The target is oligoribonuclease from Bacillaceae.

Target sequence: MSQRDSKDHVNKKEAAKKEPTYNKSELVTNANAAFNVSPEVVVGALNSFEKEIFTVDEVKSAINKFMKRKV

Starting nanobody, numbered sequentially rather than by an antibody scheme: QVQLVESGGGLVQAGGSLRLSCAASGSISSINLMGWYRQAPGKERELVAAITSSGRPFYADSVKGRFTISRDNAKNTVYLQMNSLKPEDTAVYYCNFNNINKYGGSYDVDTYWGKGTPVTVSS

Computed backbone of the complex, before any changes:
């Protein structure tokens, strides 16, 4: 049985991790706790996007844009 | 199955007014967020106005002071009163309904779109 090539590296683990992503259900469920807004505000903020997963920064930006439309 | 039926679009001169209506047909229990979007040729669809189940409205900056969104919860109907219309308001207007459903400890969102109603504002 051949073993793995010794060139499989002992490199330092990458500390940089991709920003976590969350689906709409998780974001709407946690609207108050994560963003201090109602679930309907999160729905409105994300409604124009064709994608289902978002980073926290994307959601915050979308909420800020949506909330600026307040009367 | 749910269908959104839009009405009230058409041709109007600049400075004029139109009132859009959109009602849900079919079996739908309750509606959370309702809204109006528009898309002009060659442009992305943009939010015009949204209104929460409690009646809290949100407007795009380009329509504030000219457009008024309202809803009738008993009829599952959303309205858009459009005053002081400008040629820049020319677009297809889409109605949008969103239900937030609770499943145990999480929410699920059902989103519905109308087929659109054309609005043309001539100078």
């Amino acid at each position: 049985m051949s073993q793995r090539d010794s060139k499989d590296h002992v490199n330092k683990k990458e500390a940089a991790k991709k920003e976590p992503t969350y689906n709409k259900s998780e974001l709407v469920t946690n609207a108050n706790a994560a963003f201090n807004v109602s679930p309907e505000v999160v729905v409105g903020a994300l409604n124009s996007f064709e994608k289902e997963i978002f980073t926290v920064d994307e959601v915050k930006s979308a909420i800020n844009k949506f909330m600026k439309r307040k009367v | 199955q749910v269908q959104l039926v839009e009405s009230g679009g058409g041709l109007v001169q600049a400075g004029g007014s139109l009132r859009l209506s959109c009602a849900a047909s079919g079996s739908i229990s309750s509606i959370n967020l309702m809204g109006w979007y528009r898309q002009a040729p060659g442009k992305e669809r943009e939010l015009v106005a949204a209104i929460t189940s409690s009646g809290r409205p949100f407007y795009a900056d380009s329509v504030k002071g000219r457009f008024t969104i309202s809803r009738d919860n008993a009829k599952n109907t959303v309205y858009l009163q459009m005053n002081s219309l400008k040629p820049e308001d020319t677009a297809v207007y889409y109605c949008n309904f969103n239900n937030i459903n609770k499943y145990g400890g999480s929410y699920d969102v059902d989103t519905y779109w109308g087929k659109g109603t054309p609005v043309t504002v001539s100078s």

All structures and binding outcomes here are computer predictions, not measurements.

Problem: The first candidate is P57T+Y59A, in the binder's CDR2, where neither original residue holds a steady target contact. What follows?

Solution: The predicted effect is positive, and this becomes the working design. T57 has no steady partner in this model, and A59 only grazes target K68. Several hydrogen bonds shift elsewhere, so the pair may help indirectly, by changing how the binder sits.

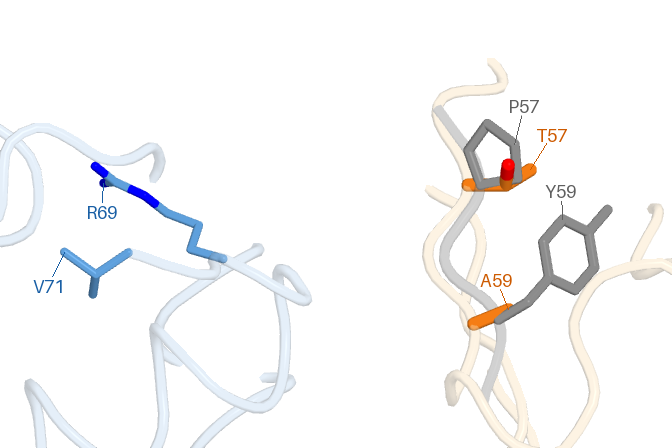
P57T+Y59A near target R69 and V71, with old side chains gray, new ones orange and target residues blue. Here and below, any dashes link polar atoms that lie close in one sampled model; some don't hold up in repeat predictions, and the text doesn't count them.

Problem: Binder I100, in CDR3, rests against target P39, E40 and V43, while binder I31 and D108 lack steady contacts. What does I31G+I100L+D108S do?

Solution: It has a positive predicted effect, and all three mutations are kept. L100 meets the same three residues, G31 brushes target E40, and S108 brushes target S25. Binder Y37 gains a hydrogen bond to target N47, and binder R56 comes near target K70. Leucine may fit this largely nonpolar patch better, but its share cannot be separated.

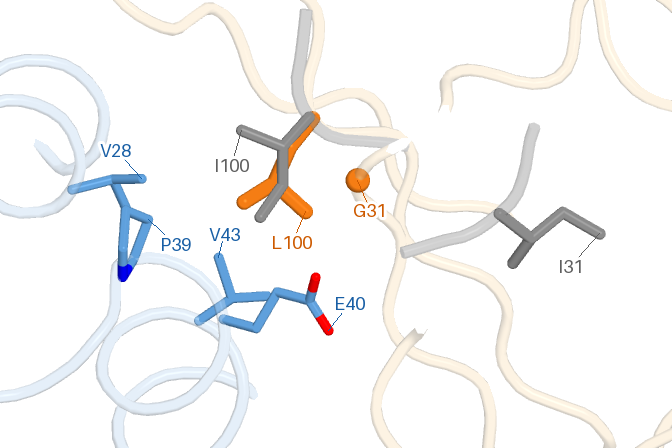
I100L and I31G with target V28, P39, E40 and V43.

Problem: Binder N32 skims target E40, and binder N98 lies against target V43. How does N32S+N98W fare?

Solution: The predicted effect is strongly negative. S32 still skims E40, while W98 contacts target K24, V43 and N47, hydrogen bonding to the last. However, binder V109 loses its contact with V43, suggesting that the bulky indole crowds its neighbors.

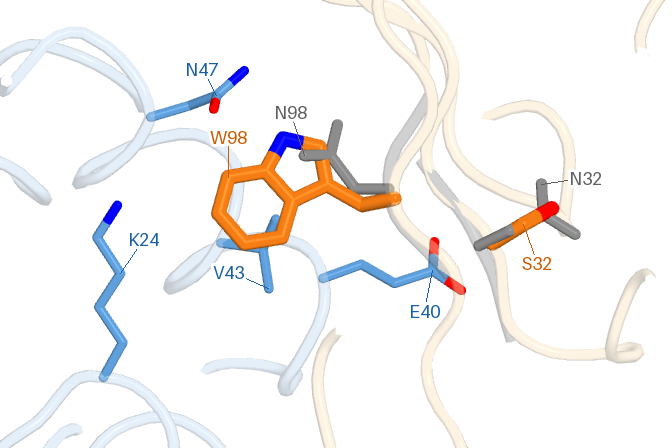
N32S+N98W with target K24, E40, V43 and N47.

Problem: Binder L100 covers target P39, E40 and V43, and binder T111 just reaches target N47. What happens with L100Y+T111S?

Solution: A large negative effect is predicted. S111 keeps the faint contact, but Y100 loses P39. Farther off, binder L47 and F58 lose target R69, and a backbone hydrogen bond that T57 makes to target V71 in the working design disappears. The larger ring may push the binder out of alignment.

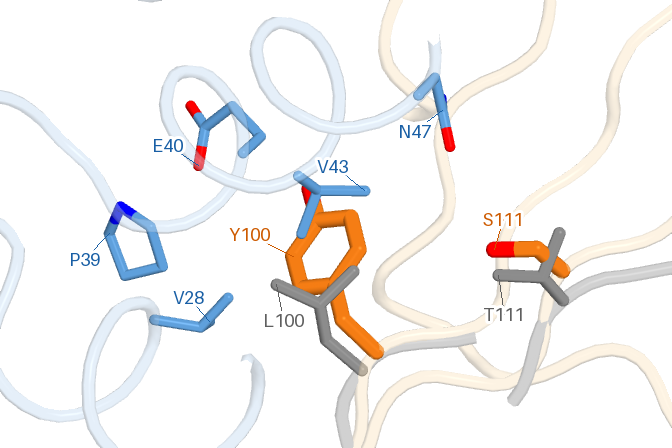
L100Y+T111S with target V28, P39, E40, V43 and N47.

Problem: L100P+T111I replaces the same leucine on target P39, E40 and V43, and the same threonine beside target N47. What is the result?

Solution: The predicted effect is sharply negative, and the binder cannot be placed reliably, leaving no contacts to interpret. Proline restricts the backbone and lacks an amide hydrogen, so it may distort CDR3, though T111I could contribute.

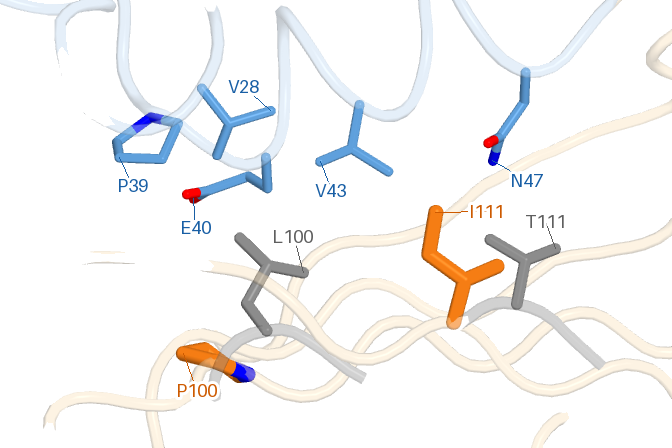
L100P+T111I with target V28, P39, E40, V43 and N47.

Problem: In the working design, T57 and A59 form backbone hydrogen bonds with target V71 and R69, respectively, and L100 sits on target P39, E40 and V43. What if T57P+A59Y+L100I restores the starting residues?

Solution: The effect is predicted to be negative. Y59 keeps its bond and leans on V71, but P57 loses the hydrogen bonds to V71, and I100 loses P39. Poorer pairing with the target's C-terminal tail and looser CDR3 packing are both plausible causes.

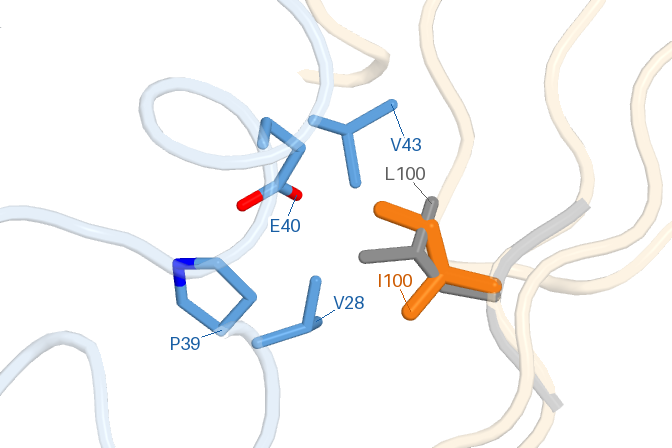
L100I from this candidate, with target V28, P39, E40 and V43.

Problem: Binder A50, in CDR2, makes only slight contact with target F66. What does A50F bring?

Solution: This single mutation has a strongly negative predicted effect. F50 presses on target G44 and F66, while binder L100 loses target P39 and V43. The ring probably acts as a wedge, gaining local contact at the expense of packing elsewhere.

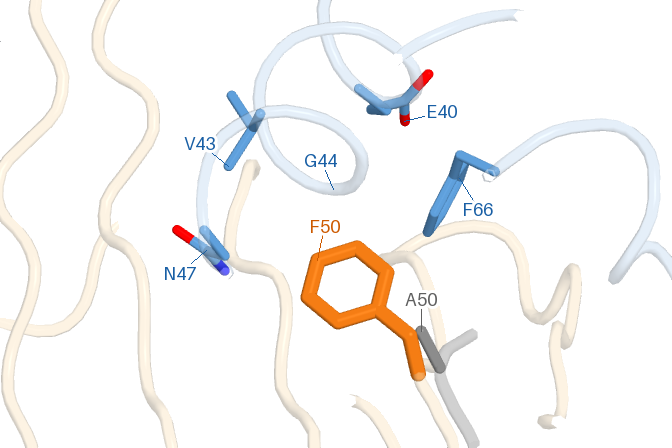
A50F with target E40, V43, G44, N47 and F66.

Problem: T57P+A59Y changes the two residues bonded to the backbone of target V71 and R69, this time leaving binder L100 alone. How does it compare with the working design?

Solution: Its predicted effect is negative. Both new side chains rest on V71, and Y59 retains the bond to R69, but the hydrogen bonds from position 57 are gone. Proline has neither threonine's backbone NH nor its hydroxyl, and the added packing apparently does not compensate.

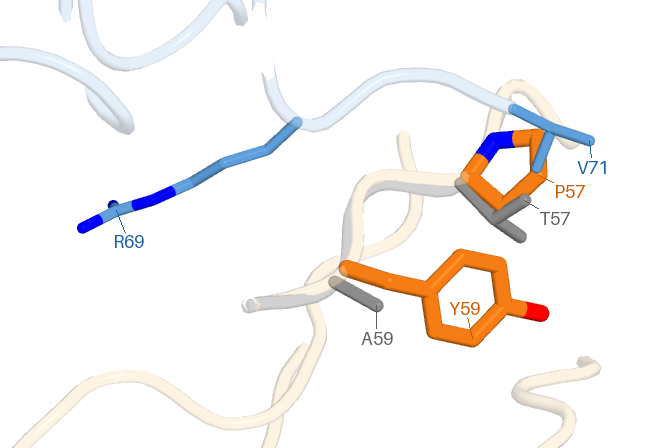
T57P+A59Y with target R69 and V71.

Problem: Target E40 is lightly touched by binder G31 and hydrogen bonded by both the backbone and side chain of binder S53. What comes of G31F+S53P?

Solution: The prediction is a negative effect. F31 makes only a glancing contact despite its size, and P53 has no steady partner. Proline cannot donate hydrogen bonds to the E40 carboxylate, a likely cost, although the two mutations are not tested apart.

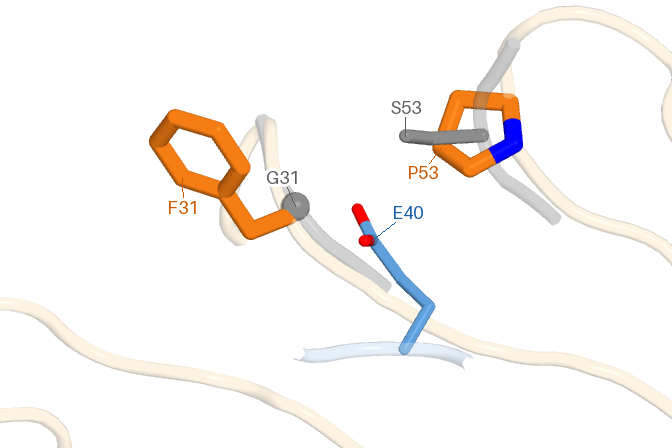
G31F+S53P with target E40.

Problem: Binder A59 pairs with the backbone of target R69, and binder L100 contacts target P39, E40 and V43. What does A59Y+L100I do with binder T57 left in place?

Solution: Here the predicted effect is negative. I100 keeps all three partners, but Y59 has no steady contact, and T57 loses its backbone-to-backbone bond with target V71. Pairing with the tail thus seems vulnerable even without proline at 57.

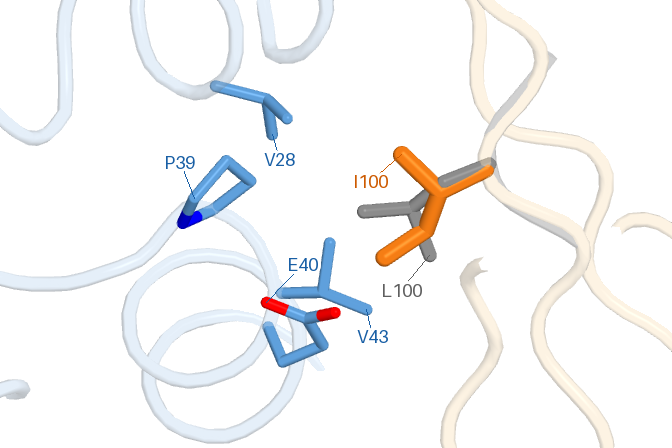
L100I beside target V28, P39, E40 and V43.

Problem: Binder L33 and N98 both lie against target V43, and binder G31 grazes target E40. What is expected of G31E+L33N+N98V?

Solution: A strongly negative effect is predicted. N33 now hydrogen bonds to target S25 and T29, V98 brushes target V28, and E31 has no steady contact. These different partners indicate a shifted pose, perhaps because polar asparagine cannot replace leucine against V43.

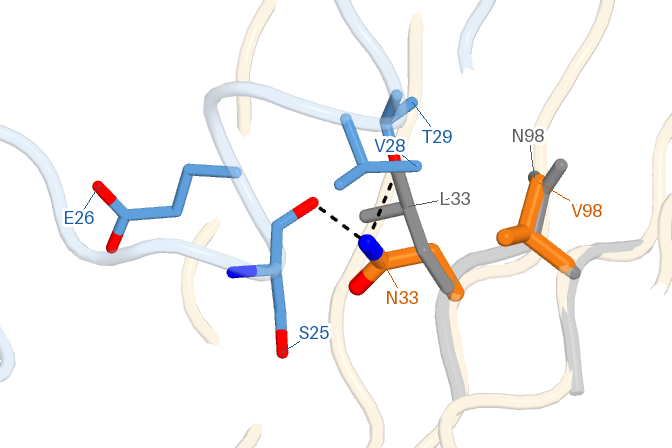
L33N and N98V with target S25, E26, V28 and T29, the old binder overlaid on the new pose.

Problem: Binder R56, in CDR2, lies close to target K70. What does R56S change?

Solution: The predicted effect is positive, and S56 joins the working design. Serine only just meets K70, and no other contacts change. Since arginine and lysine are both positively charged, the gain probably comes from removing repulsion.

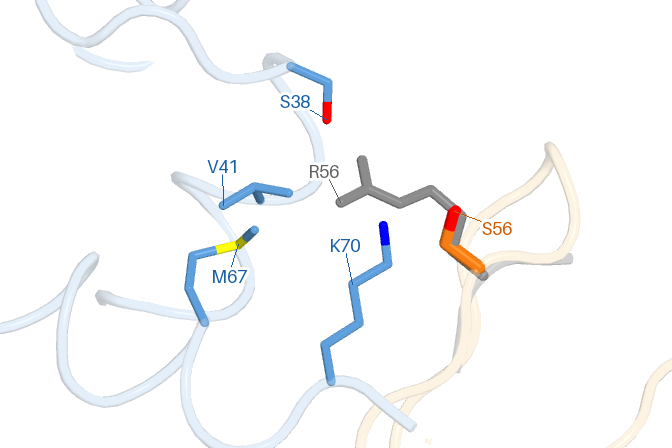
R56S with target S38, V41, M67 and K70.

Problem: Binder F58 nestles among target F66, M67, R69 and K70. Binder G31 skims target E40, which binder L100 covers along with P39 and V43. How does G31N+F58Q+L100Y do?

Solution: Its predicted effect is heavily negative. Y100 keeps its partners, and N31 has no steady one. Q58 hydrogen bonds to the K70 backbone but loses M67 and R69. Binder S53 loses its bonds to E40, and binder T57 its backbone pairing with target V71. Removing the phenyl ring may loosen CDR2 as a whole, though the other mutations could contribute.

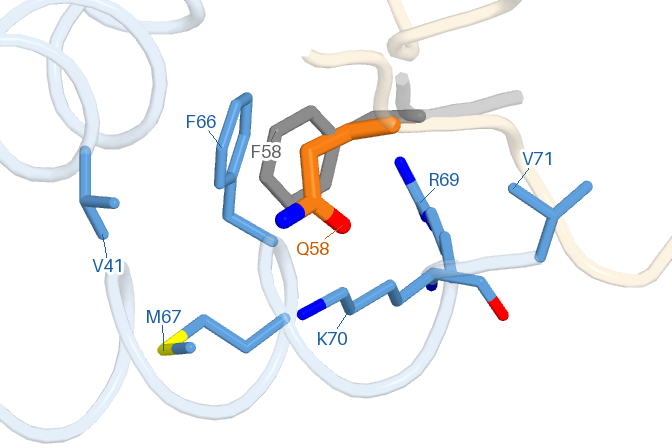
F58Q with target V41, F66, M67, R69, K70 and V71.

Problem: Binder T57 and A59 bond to the target's tail, flanking F58 on target F66, M67, R69 and K70. What about T57Q+F58D+A59Y?

Solution: The predicted effect is very negative, and no dependable pose emerges. Contacts cannot explain it, but burying a charged aspartate where a phenyl ring sat would probably be costly.

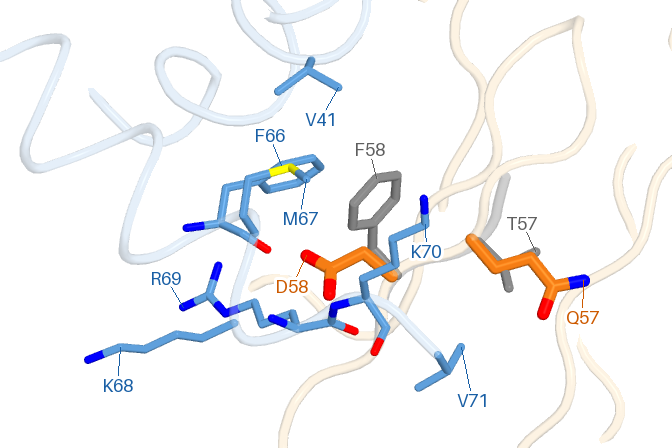
F58D and T57Q, overlaid on the working design's pose, with target V41 and F66 through V71.

Problem: Binder Y107, in CDR3, lies on target V28 and P39 while its backbone bonds to target S25 and T29. Binder F58 contacts target F66, M67, R69 and K70. What does F58V+Y107L yield?

Solution: It yields a large negative predicted effect. L107 preserves the tyrosine's contacts and adds packing against T29. V58 loses M67, and binder S53 loses both bonds to target E40. This points tentatively to position 58, where valine is nonpolar but may be too short.

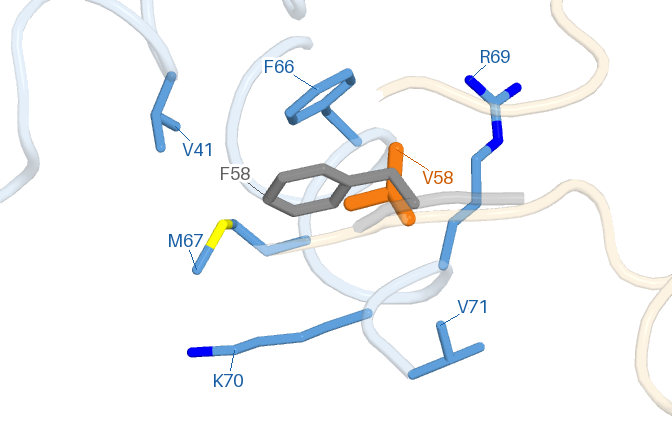
F58V with target V41, F66, M67, R69, K70 and V71.

Problem: Binder L33 rests on target V43, while binder N32 and T111 lightly meet target E40 and N47, respectively. What follows from N32G+L33E+T111R?

Solution: The effect is predicted to be strongly negative, with the binder's placement uncertain. One possible reason is that E33 puts a negative charge on a nonpolar contact near target E40, but no reliable contacts are available to check this.

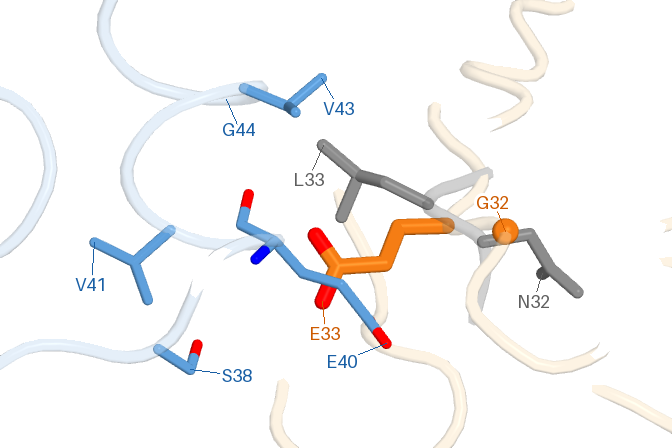
L33E and N32G, overlaid on the working design's pose, with target S38, E40, V41, V43 and G44.

Problem: F58E alone replaces the ring lying against target F66, M67, R69 and K70. How does a glutamate fare there?

Solution: The predicted effect is strongly negative. E58 retains only F66 and forms no salt bridge with R69 or K70. Binder S53 loses its bonds to target E40, and binder T57 its backbone pairing with target V71. This isolated mutation supports the idea that F58 holds its CDR2 neighbors in position.

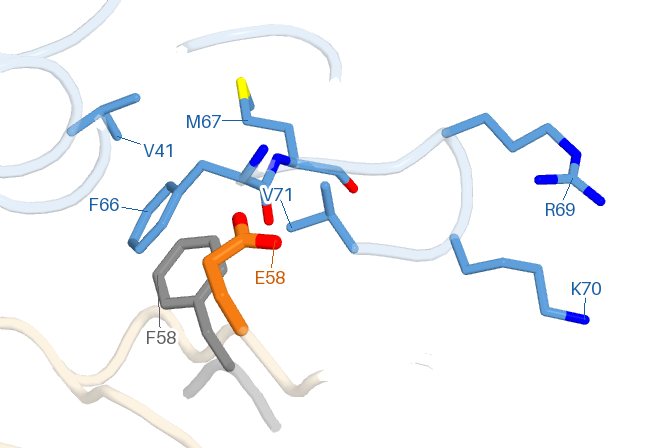
F58E with target V41, F66, M67, R69, K70 and V71.

The best design overall carries I31G+R56S+P57T+Y59A+I100L+D108S. Its interface is confidently modelled, and the predicted effect relative to the start is strongly positive.

Final sequence: QVQLVESGGGLVQAGGSLRLSCAASGSISSGNLMGWYRQAPGKERELVAAITSSGSTFAADSVKGRFTISRDNAKNTVYLQMNSLKPEDTAVYYCNFNNLNKYGGSYSVDTYWGKGTPVTVSS

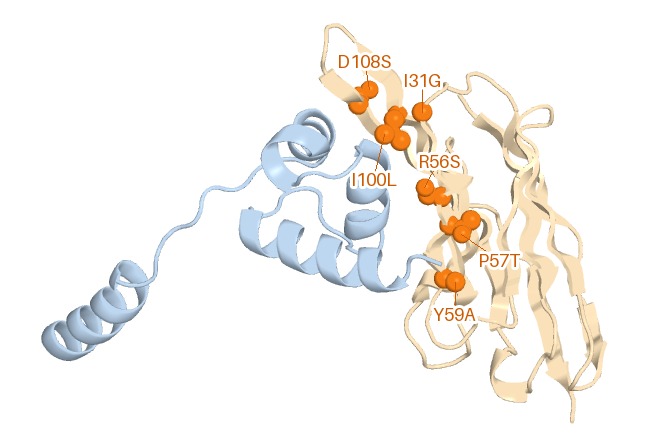
The final complex, with the target pale blue, the binder pale orange and side chains that differ from the start as orange spheres.

The predictions favor a binder whose CDR2 lies along the target's C-terminal tail. Phenylalanine at 58 packs against target F66, M67, R69 and K70, flanked by threonine at 57 and a small alanine at 59 that pair with the target's backbone. Neutral serine is preferred to arginine at 56, near target K70, and serine at 53 supplies hydrogen bond donors to target E40.

Around target V43, the favored binder side chains are moderate in size and mostly nonpolar: L33, L100 and V109, together with N98. The final model also has binder Y37 and N96 hydrogen bonding to target N47, binder R45 forming a salt bridge with target E50, and the backbone of binder Y107 holding target S25 and T29.

The clearest things to avoid in the binder are a bulky ring at 50 and a negative charge at 58. Evidence from combined mutations also argues against proline at 53, 57 or 100, large aromatics at 59, 98 or 100, polar or charged residues at 33, and smaller replacements for F58.